# Editing a minibinder against the Nmd3 N-terminal domain-containing protein of Chloroherpeton thalassium

Target sequence: MAMVKCSSKRKSQRLSQSSVQSRYDQFSWPEATFCPTCGALYLNGRWTWQKRDSHQHQSQCPACQRTQENQPAGQIELRGKFLKVHHHEIINLILTTEETEKAAHPLERIMSISDQDDTVVIRTTGIHMACRIGKALSRSYKGDYDFQYGDHEQFILVSWKREL

Starting minibinder: QETFDEVVARFLREGRMSNAERGRATRELAGQLVPEGREPSLALESMLYRQLFYAYKRAKREARERAQ

Predicted starting complex, target first:
Amino acid sequence: MAMVKCSSKRKSQRLSQSSVQSRYDQFSWPEATFCPTCGALYLNGRWTWQKRDSHQHQSQCPACQRTQENQPAGQIELRGKFLKVHHHEIINLILTTEETEKAAHPLERIMSISDQDDTVVIRTTGIHMACRIGKALSRSYKGDYDFQYGDHEQFILVSWKREL
Amino acid sequence: QETFDEVVARFLREGRMSNAERGRATRELAGQLVPEGREPSLALESMLYRQLFYAYKRAKREARERAQ
Repeated sequence: MAMVKCSSKRKSQRLSQSSVQSRYDQFSWPEATFCPTCGALYLNGRWTWQKRDSHQHQSQCPACQRTQENQPAGQIELRGKFLKVHHHEIINLILTTEETEKAAHPLERIMSISDQDDTVVIRTTGIHMACRIGKALSRSYKGDYDFQYGDHEQFILVSWKREL
Repeated sequence: QETFDEVVARFLREGRMSNAERGRATRELAGQLVPEGREPSLALESMLYRQLFYAYKRAKREARERAQ
């Protein structure tokens, strides 16, 4: 499976490197393993939303584990007065981006969105979700977009800013 | 006055939930959760606006699956 990188030569920065957190790096489960939290099913080497009537194996998927343990793989920080004026439009773009990405990649989800004045913080269970949201905002609303990887690329911080 | 679940059920009966309708329902629900004379915070409205999106999509999917 090819990893989608968020990198741009002009906007890529690395955070400090430290110990790799490996508990979310599992990439093999018994065939037809069912996540009892979200209903995802592991088939042919990947998690899917396909349904079955019975399940021989159960294991919480990595996305649900991260959510329960509050251990995001990505964080997006949105800033600027544009957010107040266009709050609903920004939220809708975020939600529809997740809807599309999650359908194709079940482990890529939003964990939380925290709103304060002109700052929004979004935490995700996957690096690609954070990248997709930041890119979607930049494409639709321009502004200043940047990102930094951390901890052996097991975490990403995405920043997007637009004043009025 | 409607509860959150009643709002979702109403949108399911109508077969649609536009962004404008969701926005109005959000303001009504947020008003129920704050003291009289107070305005709901942006954070509260944002949360309800998102929760209606997720709840409606989930309920619509479940209704489609039961019809099969």

The site centres on a target helix carrying His87, His88, Ile91, Asn92, Leu95, Glu98 and Glu99, beside a strand carrying Ile113 and Asp115. The 68-residue binder meets it mainly through its third helix. All structures and outcomes here are computed, not measured. Each design is built from and compared with the best so far, called the working design.

## Design 1: glycine 23 to serine

Changing glycine 23 to serine makes predicted binding stronger. In the binder's second helix, Gly23 only grazes target His88, whereas Ser23 hydrogen-bonds to it, plausibly because a small hydroxyl fits the gap. Binder Phe53 also gains contact with target Thr96, while binder Tyr49 loses its hydrogen bond to target Asn92. This becomes the working design.

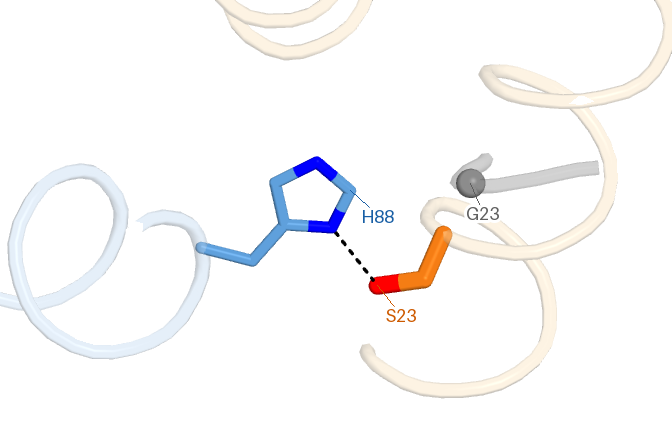
Glycine 23 to serine beside target His88, with the old side chain gray, the new one orange and target residues blue. Only one of the repeated predictions is pictured each time, with dashes for its possible hydrogen bonds; the text counts only contacts that most of the models share.

## Design 2: serine 46 to proline

With serine 46 changed to proline, predicted affinity falls sharply. Ser46 hydrogen-bonds to target Asp115, but the variant cannot be placed reliably. Proline lacks both the hydroxyl and a backbone amide hydrogen, and probably distorts the third helix.

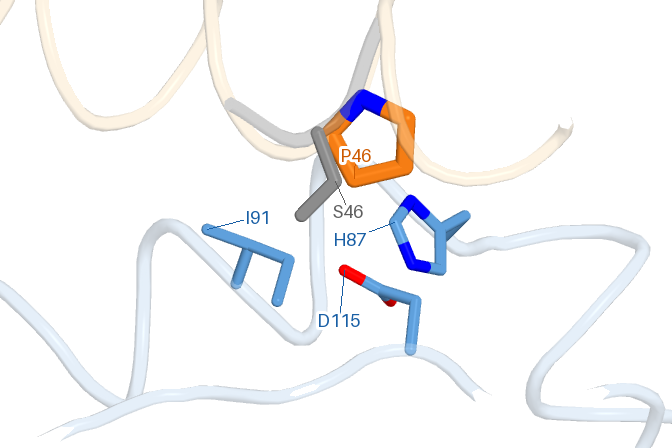
Serine 46 to proline, overlaid on the earlier pose, with target His87, Ile91 and Asp115.

## Design 3: arginine 22 to serine, phenylalanine 53 to leucine

Changing arginine 22 to serine and phenylalanine 53 to leucine greatly weakens the modelled interaction. Arg22, in the second helix, hydrogen-bonds to target Asn92, and Phe53, in the third, lies against target Leu95, Thr96 and Glu99. The variant's position is uncertain. Both replacements are smaller and may fall short, but their effects cannot be separated.

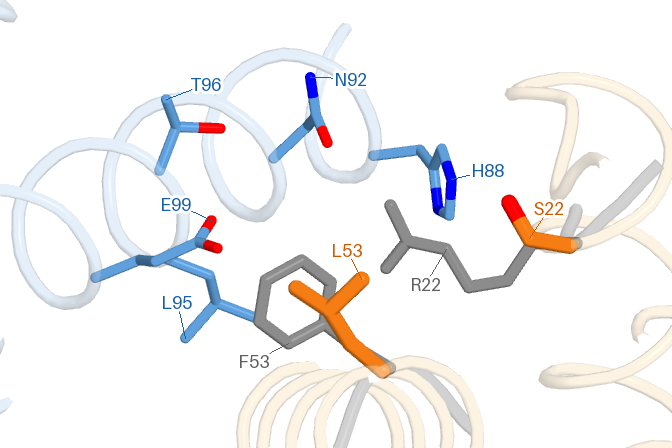
Arginine 22 to serine and phenylalanine 53 to leucine, with target His88, Asn92, Leu95, Thr96 and Glu99.

## Design 4: arginine 50 to proline

Changing arginine 50 to proline is predicted to diminish binding severely. Arg50 lies across target Ile91, Leu95 and Ile113, hydrogen-bonds to the Ile113 backbone and forms a salt bridge with Asp115. No dependable pose emerges with proline, which has neither that reach nor that charge and may kink the third helix.

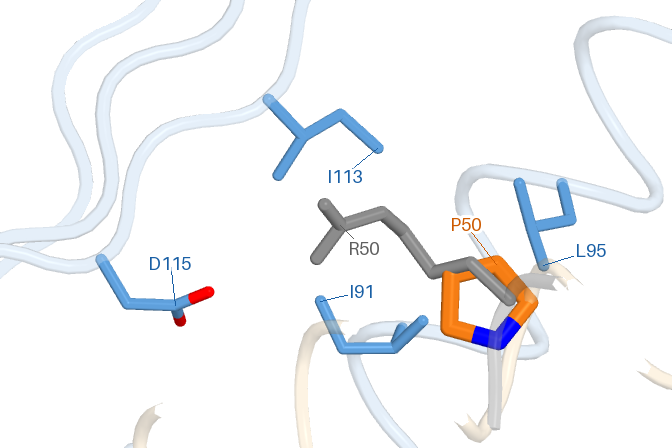
Arginine 50 to proline, overlaid on the earlier pose, with target Ile91, Leu95, Ile113 and Asp115.

## Design 5: tyrosine 49 to arginine, arginine 50 to histidine

When tyrosine 49 goes to arginine and arginine 50 to histidine, predicted binding is far weaker. Tyr49 rests on target His88, Ile91 and Asn92, but the variant has no trustworthy placement. Arginine puts a charge where the ring sat, and the shorter, mostly neutral histidine is unlikely to keep Arg50's salt bridge. Either could be responsible.

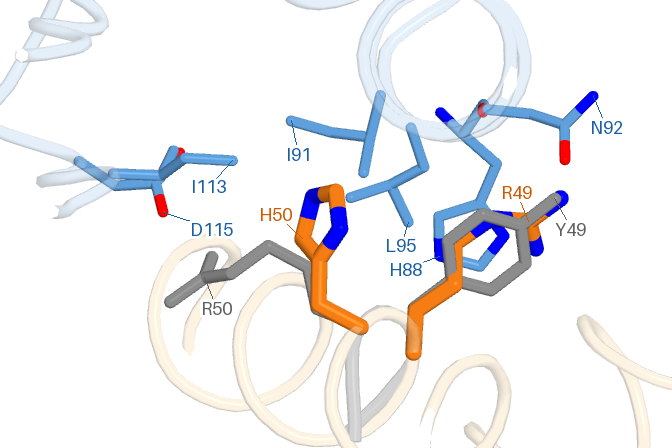
Tyrosine 49 to arginine and arginine 50 to histidine, overlaid on the earlier pose, with target His88, Ile91, Asn92, Leu95, Ile113 and Asp115.

## Design 6: phenylalanine 53 to isoleucine

On changing phenylalanine 53 to isoleucine, predicted affinity falls steeply, and the pose becomes uncertain. Hydrophobicity alone appears insufficient: a short, branched chain probably cannot cover target Leu95, Thr96 and Glu99 as the ring does.

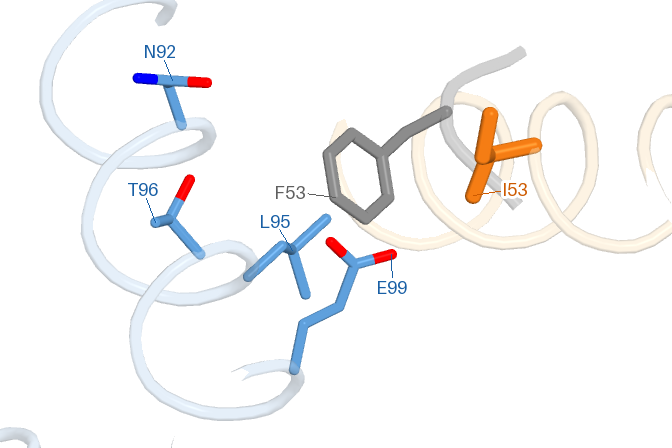
Phenylalanine 53 to isoleucine, with target Asn92, Leu95, Thr96 and Glu99.

## Design 7: leucine 42 to alanine, tyrosine 54 to aspartate

The modelled interaction gets much weaker with leucine 42 changed to alanine and tyrosine 54 to aspartate. In the third helix, Leu42 contacts target His87, while Tyr54 contacts target Leu95 and hydrogen-bonds to Glu98. Both edits remove bulk, and no reliable arrangement remains to show which matters.

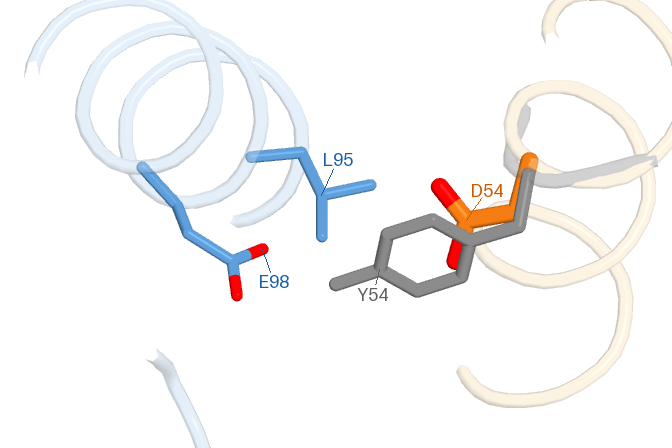
Tyrosine 54 to aspartate, overlaid on the earlier pose, with target Leu95 and Glu98.

## Design 8: tyrosine 54 to aspartate

Changing only tyrosine 54 to aspartate also makes predicted binding far weaker, again without a credible pose. Aspartate likely gives up the packing on target Leu95 and repels Glu98. This edit could account for the previous result, leaving the effect of Ala42 unknown.

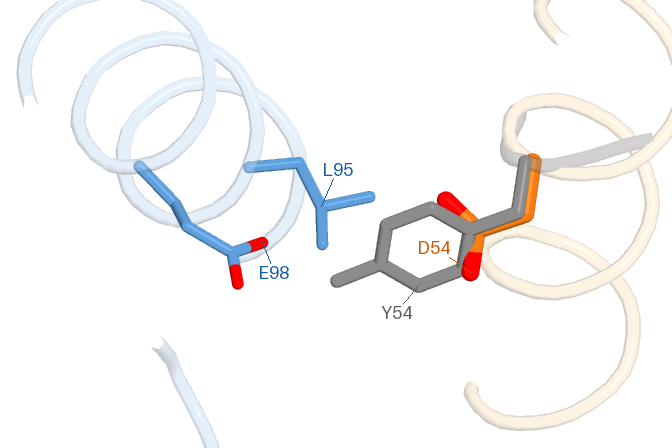
Tyrosine 54 to aspartate alone, overlaid on the earlier pose, with target Leu95 and Glu98.

## Design 9: leucine 42 to tyrosine

Changing leucine 42 to tyrosine is predicted to diminish binding. Tyr42 keeps the contact with target His87 and adds one with Asp115, so the contacts do not explain the decline. A rigid ring may fit awkwardly here.

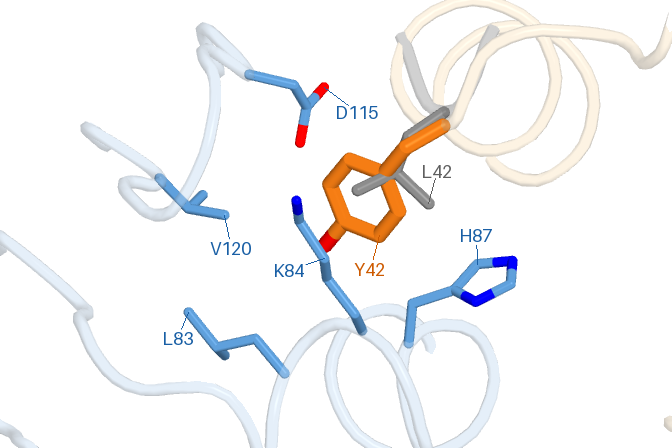
Leucine 42 to tyrosine, with target Leu83, Lys84, His87, Asp115 and Val120.

## Design 10: arginine 22 to leucine, serine 23 to arginine

Predicted affinity falls when arginine 22 becomes leucine and serine 23 becomes arginine. Leu22 loses the hydrogen bond to target Asn92, and Arg23 leans on target His88 without the bond serine makes. Binder Ser41 replaces Ser46 as the partner of target Asp115, binder Leu42 gains target Val120, and binder Arg50 leaves its packing on target Ile91 and Ile113. The lost bonds may contribute, but neither edit is isolated.

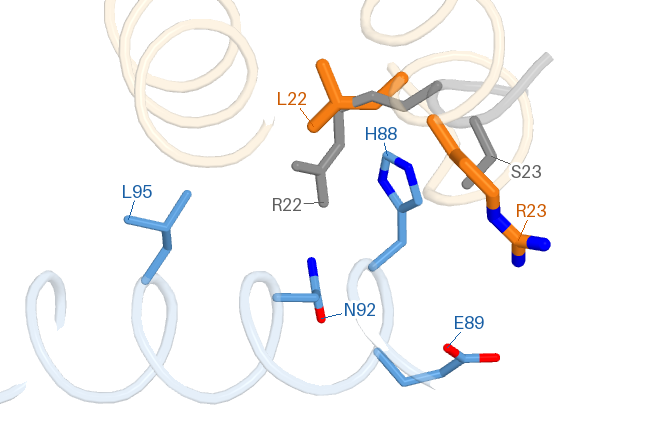
Arginine 22 to leucine and serine 23 to arginine, with target His88, Glu89, Asn92 and Leu95.

## Design 11: phenylalanine 53 to tyrosine, tyrosine 54 to phenylalanine

Changing phenylalanine 53 to tyrosine and tyrosine 54 to phenylalanine leaves predicted binding much weaker. The binder shifts, and both rings leave target Leu95: Tyr53 only brushes target Glu99, and Phe54 scarcely reaches target Lys102. The two rings seem not to be interchangeable, perhaps because Phe54 lacks a hydroxyl for target Glu98 or because the one on Tyr53 is hard to accommodate.

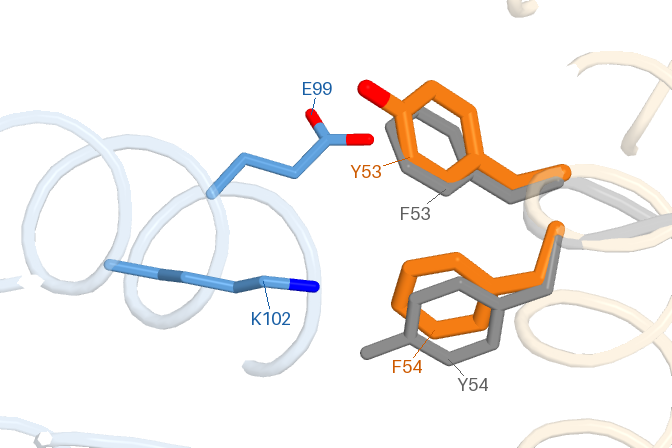
Phenylalanine 53 to tyrosine and tyrosine 54 to phenylalanine, with the old binder overlaid on the new pose, near target Glu99 and Lys102.

## Design 12: leucine 42 to methionine

Changing leucine 42 to methionine is predicted to boost binding greatly. Where leucine contacts only target His87, Met42 also reaches Lys84, Asp115 and Asp117, and binder Glu45 gains a hydrogen bond to target His88. The flexible, unbranched chain probably fits between the target's helix and strand better than leucine or tyrosine. This becomes the working design.

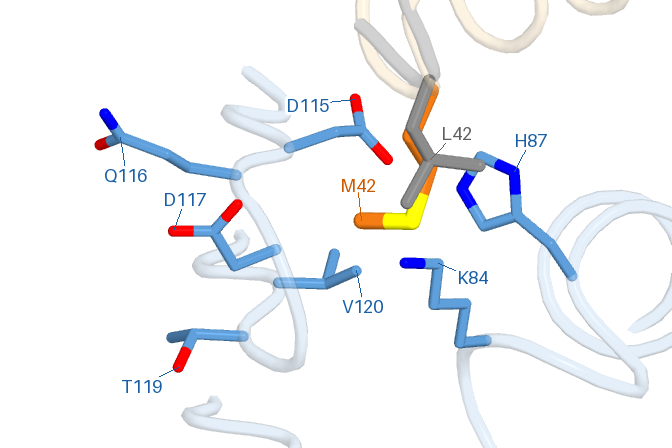
Leucine 42 to methionine, with target Lys84, His87, Asp115, Gln116, Asp117, Thr119 and Val120.

## Design 13: arginine 27 to glutamate, methionine 42 to histidine

With arginine 27 changed to glutamate and methionine 42 to histidine, the modelled interaction gets far weaker. His42 hydrogen-bonds to target His87 but gives up methionine's other contacts. In the second helix, Glu27 loses arginine's faint contact with target His88, and binder Thr26 also leaves that residue. Binder Glu65 loses its salt bridge to target Lys51. Another poorly fitting ring at 42 is plausible, though the charge reversal may contribute.

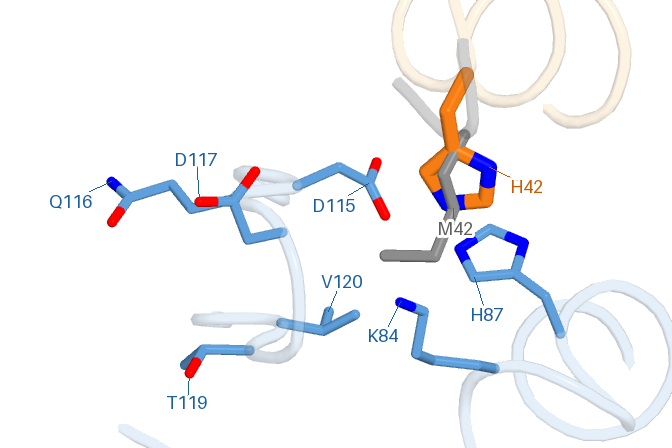
Methionine 42 to histidine, with target Lys84, His87, Asp115, Gln116, Asp117, Thr119 and Val120.

## Design 14: glutamate 14 to alanine

Changing glutamate 14 to alanine leaves predicted affinity about the same. Neither residue makes lasting contact with the target from this first-helix position. The working design keeps Glu14.

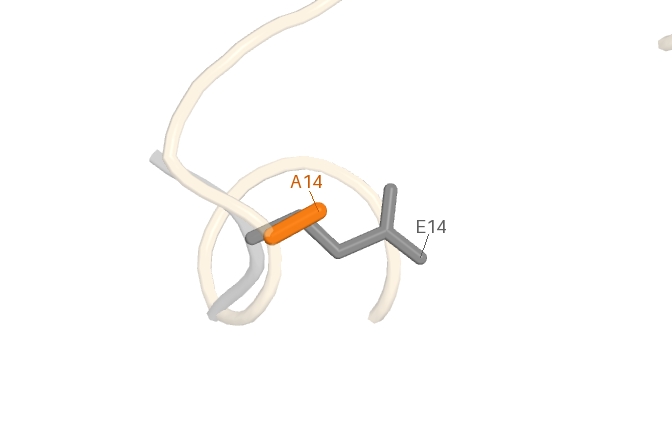
Glutamate 14 to alanine, with no target residue close enough to draw.

## Design 15: arginine 22 to glutamine

Predicted binding is essentially unchanged with arginine 22 changed to glutamine. The hydrogen bond to target Asn92 disappears, while binder Ser46 gains contact with target Ile91. That bond appears dispensable, which hints that the partner edits matter more in designs 3 and 10. The working design keeps Arg22.

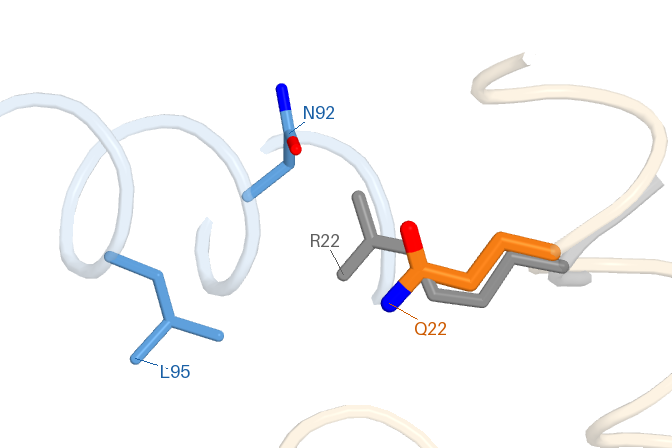
Arginine 22 to glutamine, with target Asn92 and Leu95.

## Design 16: leucine 12 to glutamine, glutamate 14 to alanine

Predicted affinity rises when leucine 12 becomes glutamine and glutamate 14 becomes alanine. Neither first-helix position holds a target contact before or after, so any effect is presumably indirect. Binder Met42 gains target Leu83 and a backbone hydrogen bond to His87. Binder Ser41 takes over target Asp115 from Ser46, and binder Arg50 stops packing on target Ile91 and Ile113. Similar shifts occur in designs 10 and 11, so they do not explain the gain. Since Ala14 alone is neutral, Gln12 or the combination may be responsible. Both edits enter the working design.

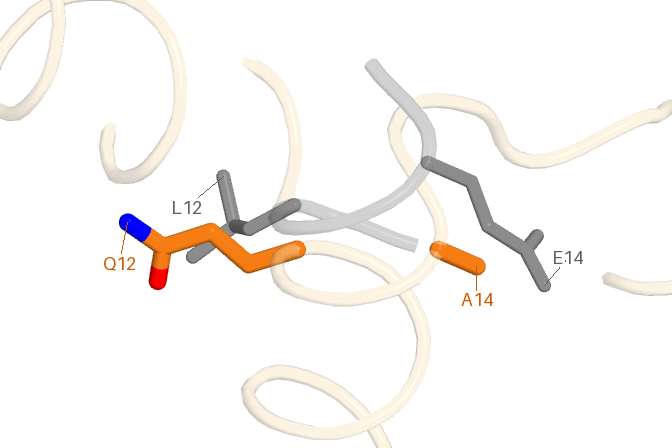
Leucine 12 to glutamine and glutamate 14 to alanine, with no target residue close enough to draw.

## Design 17: tyrosine 49 to alanine

Changing tyrosine 49 to alanine is predicted to diminish binding drastically. In the working design, Tyr49 spans target His88, Ile91, Asn92 and Leu95 and hydrogen-bonds to Asn92. The variant has no convincing pose, probably because a methyl group leaves this central patch uncovered.

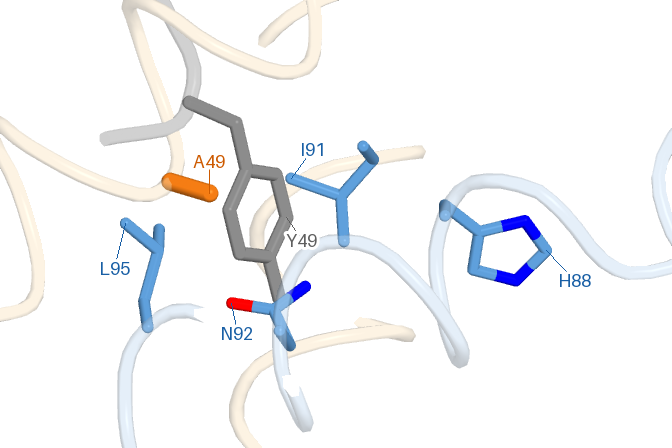
Tyrosine 49 to alanine, with target His88, Ile91, Asn92 and Leu95.

## The final design

Design 16 is the best overall, with a confidently modelled interface and much stronger predicted binding than the start. It carries Gln12, Ala14, Ser23 and Met42.

Final sequence: QETFDEVVARFQRAGRMSNAERSRATRELAGQLVPEGREPSMALESMLYRQLFYAYKRAKREARERAQ

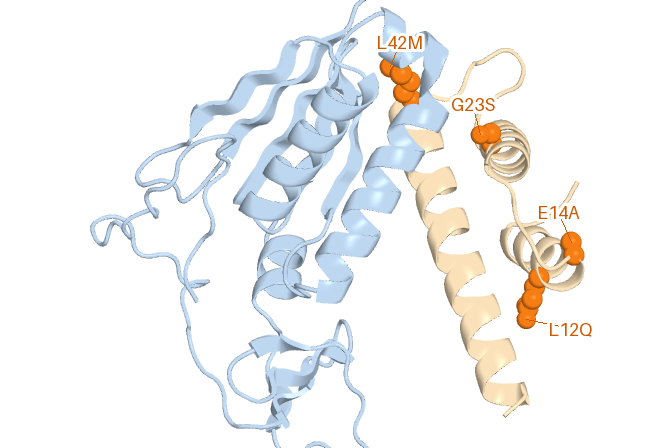
The final complex, with the target pale blue, the binder pale orange and side chains that differ from the start as orange spheres.

## What the target wants from a binder

The predictions favor a binder helix that lays aromatic rings along the target helix: Tyr49 over Ile91 and Asn92, Phe53 over Leu95 and Thr96, and Tyr54 offering a hydroxyl to Glu98. They also favor flexible methionine at binder position 42, against target Leu83, Lys84, His87 and Val120, and a small hydrogen-bonding side chain at 23 for target His88. Long, positive side chains appear to suit the acidic patch, where binder Arg50 and Lys57 finally pair with target Glu98 and Glu99, although Lys57 is never varied. Binder positions 14 and 22 tolerate alanine and glutamine, respectively.

The predictions disfavor proline within the third helix, smaller side chains at 49 or 53, aspartate at 54, exchanging the rings at 53 and 54, and tyrosine, or possibly any ring, at 42.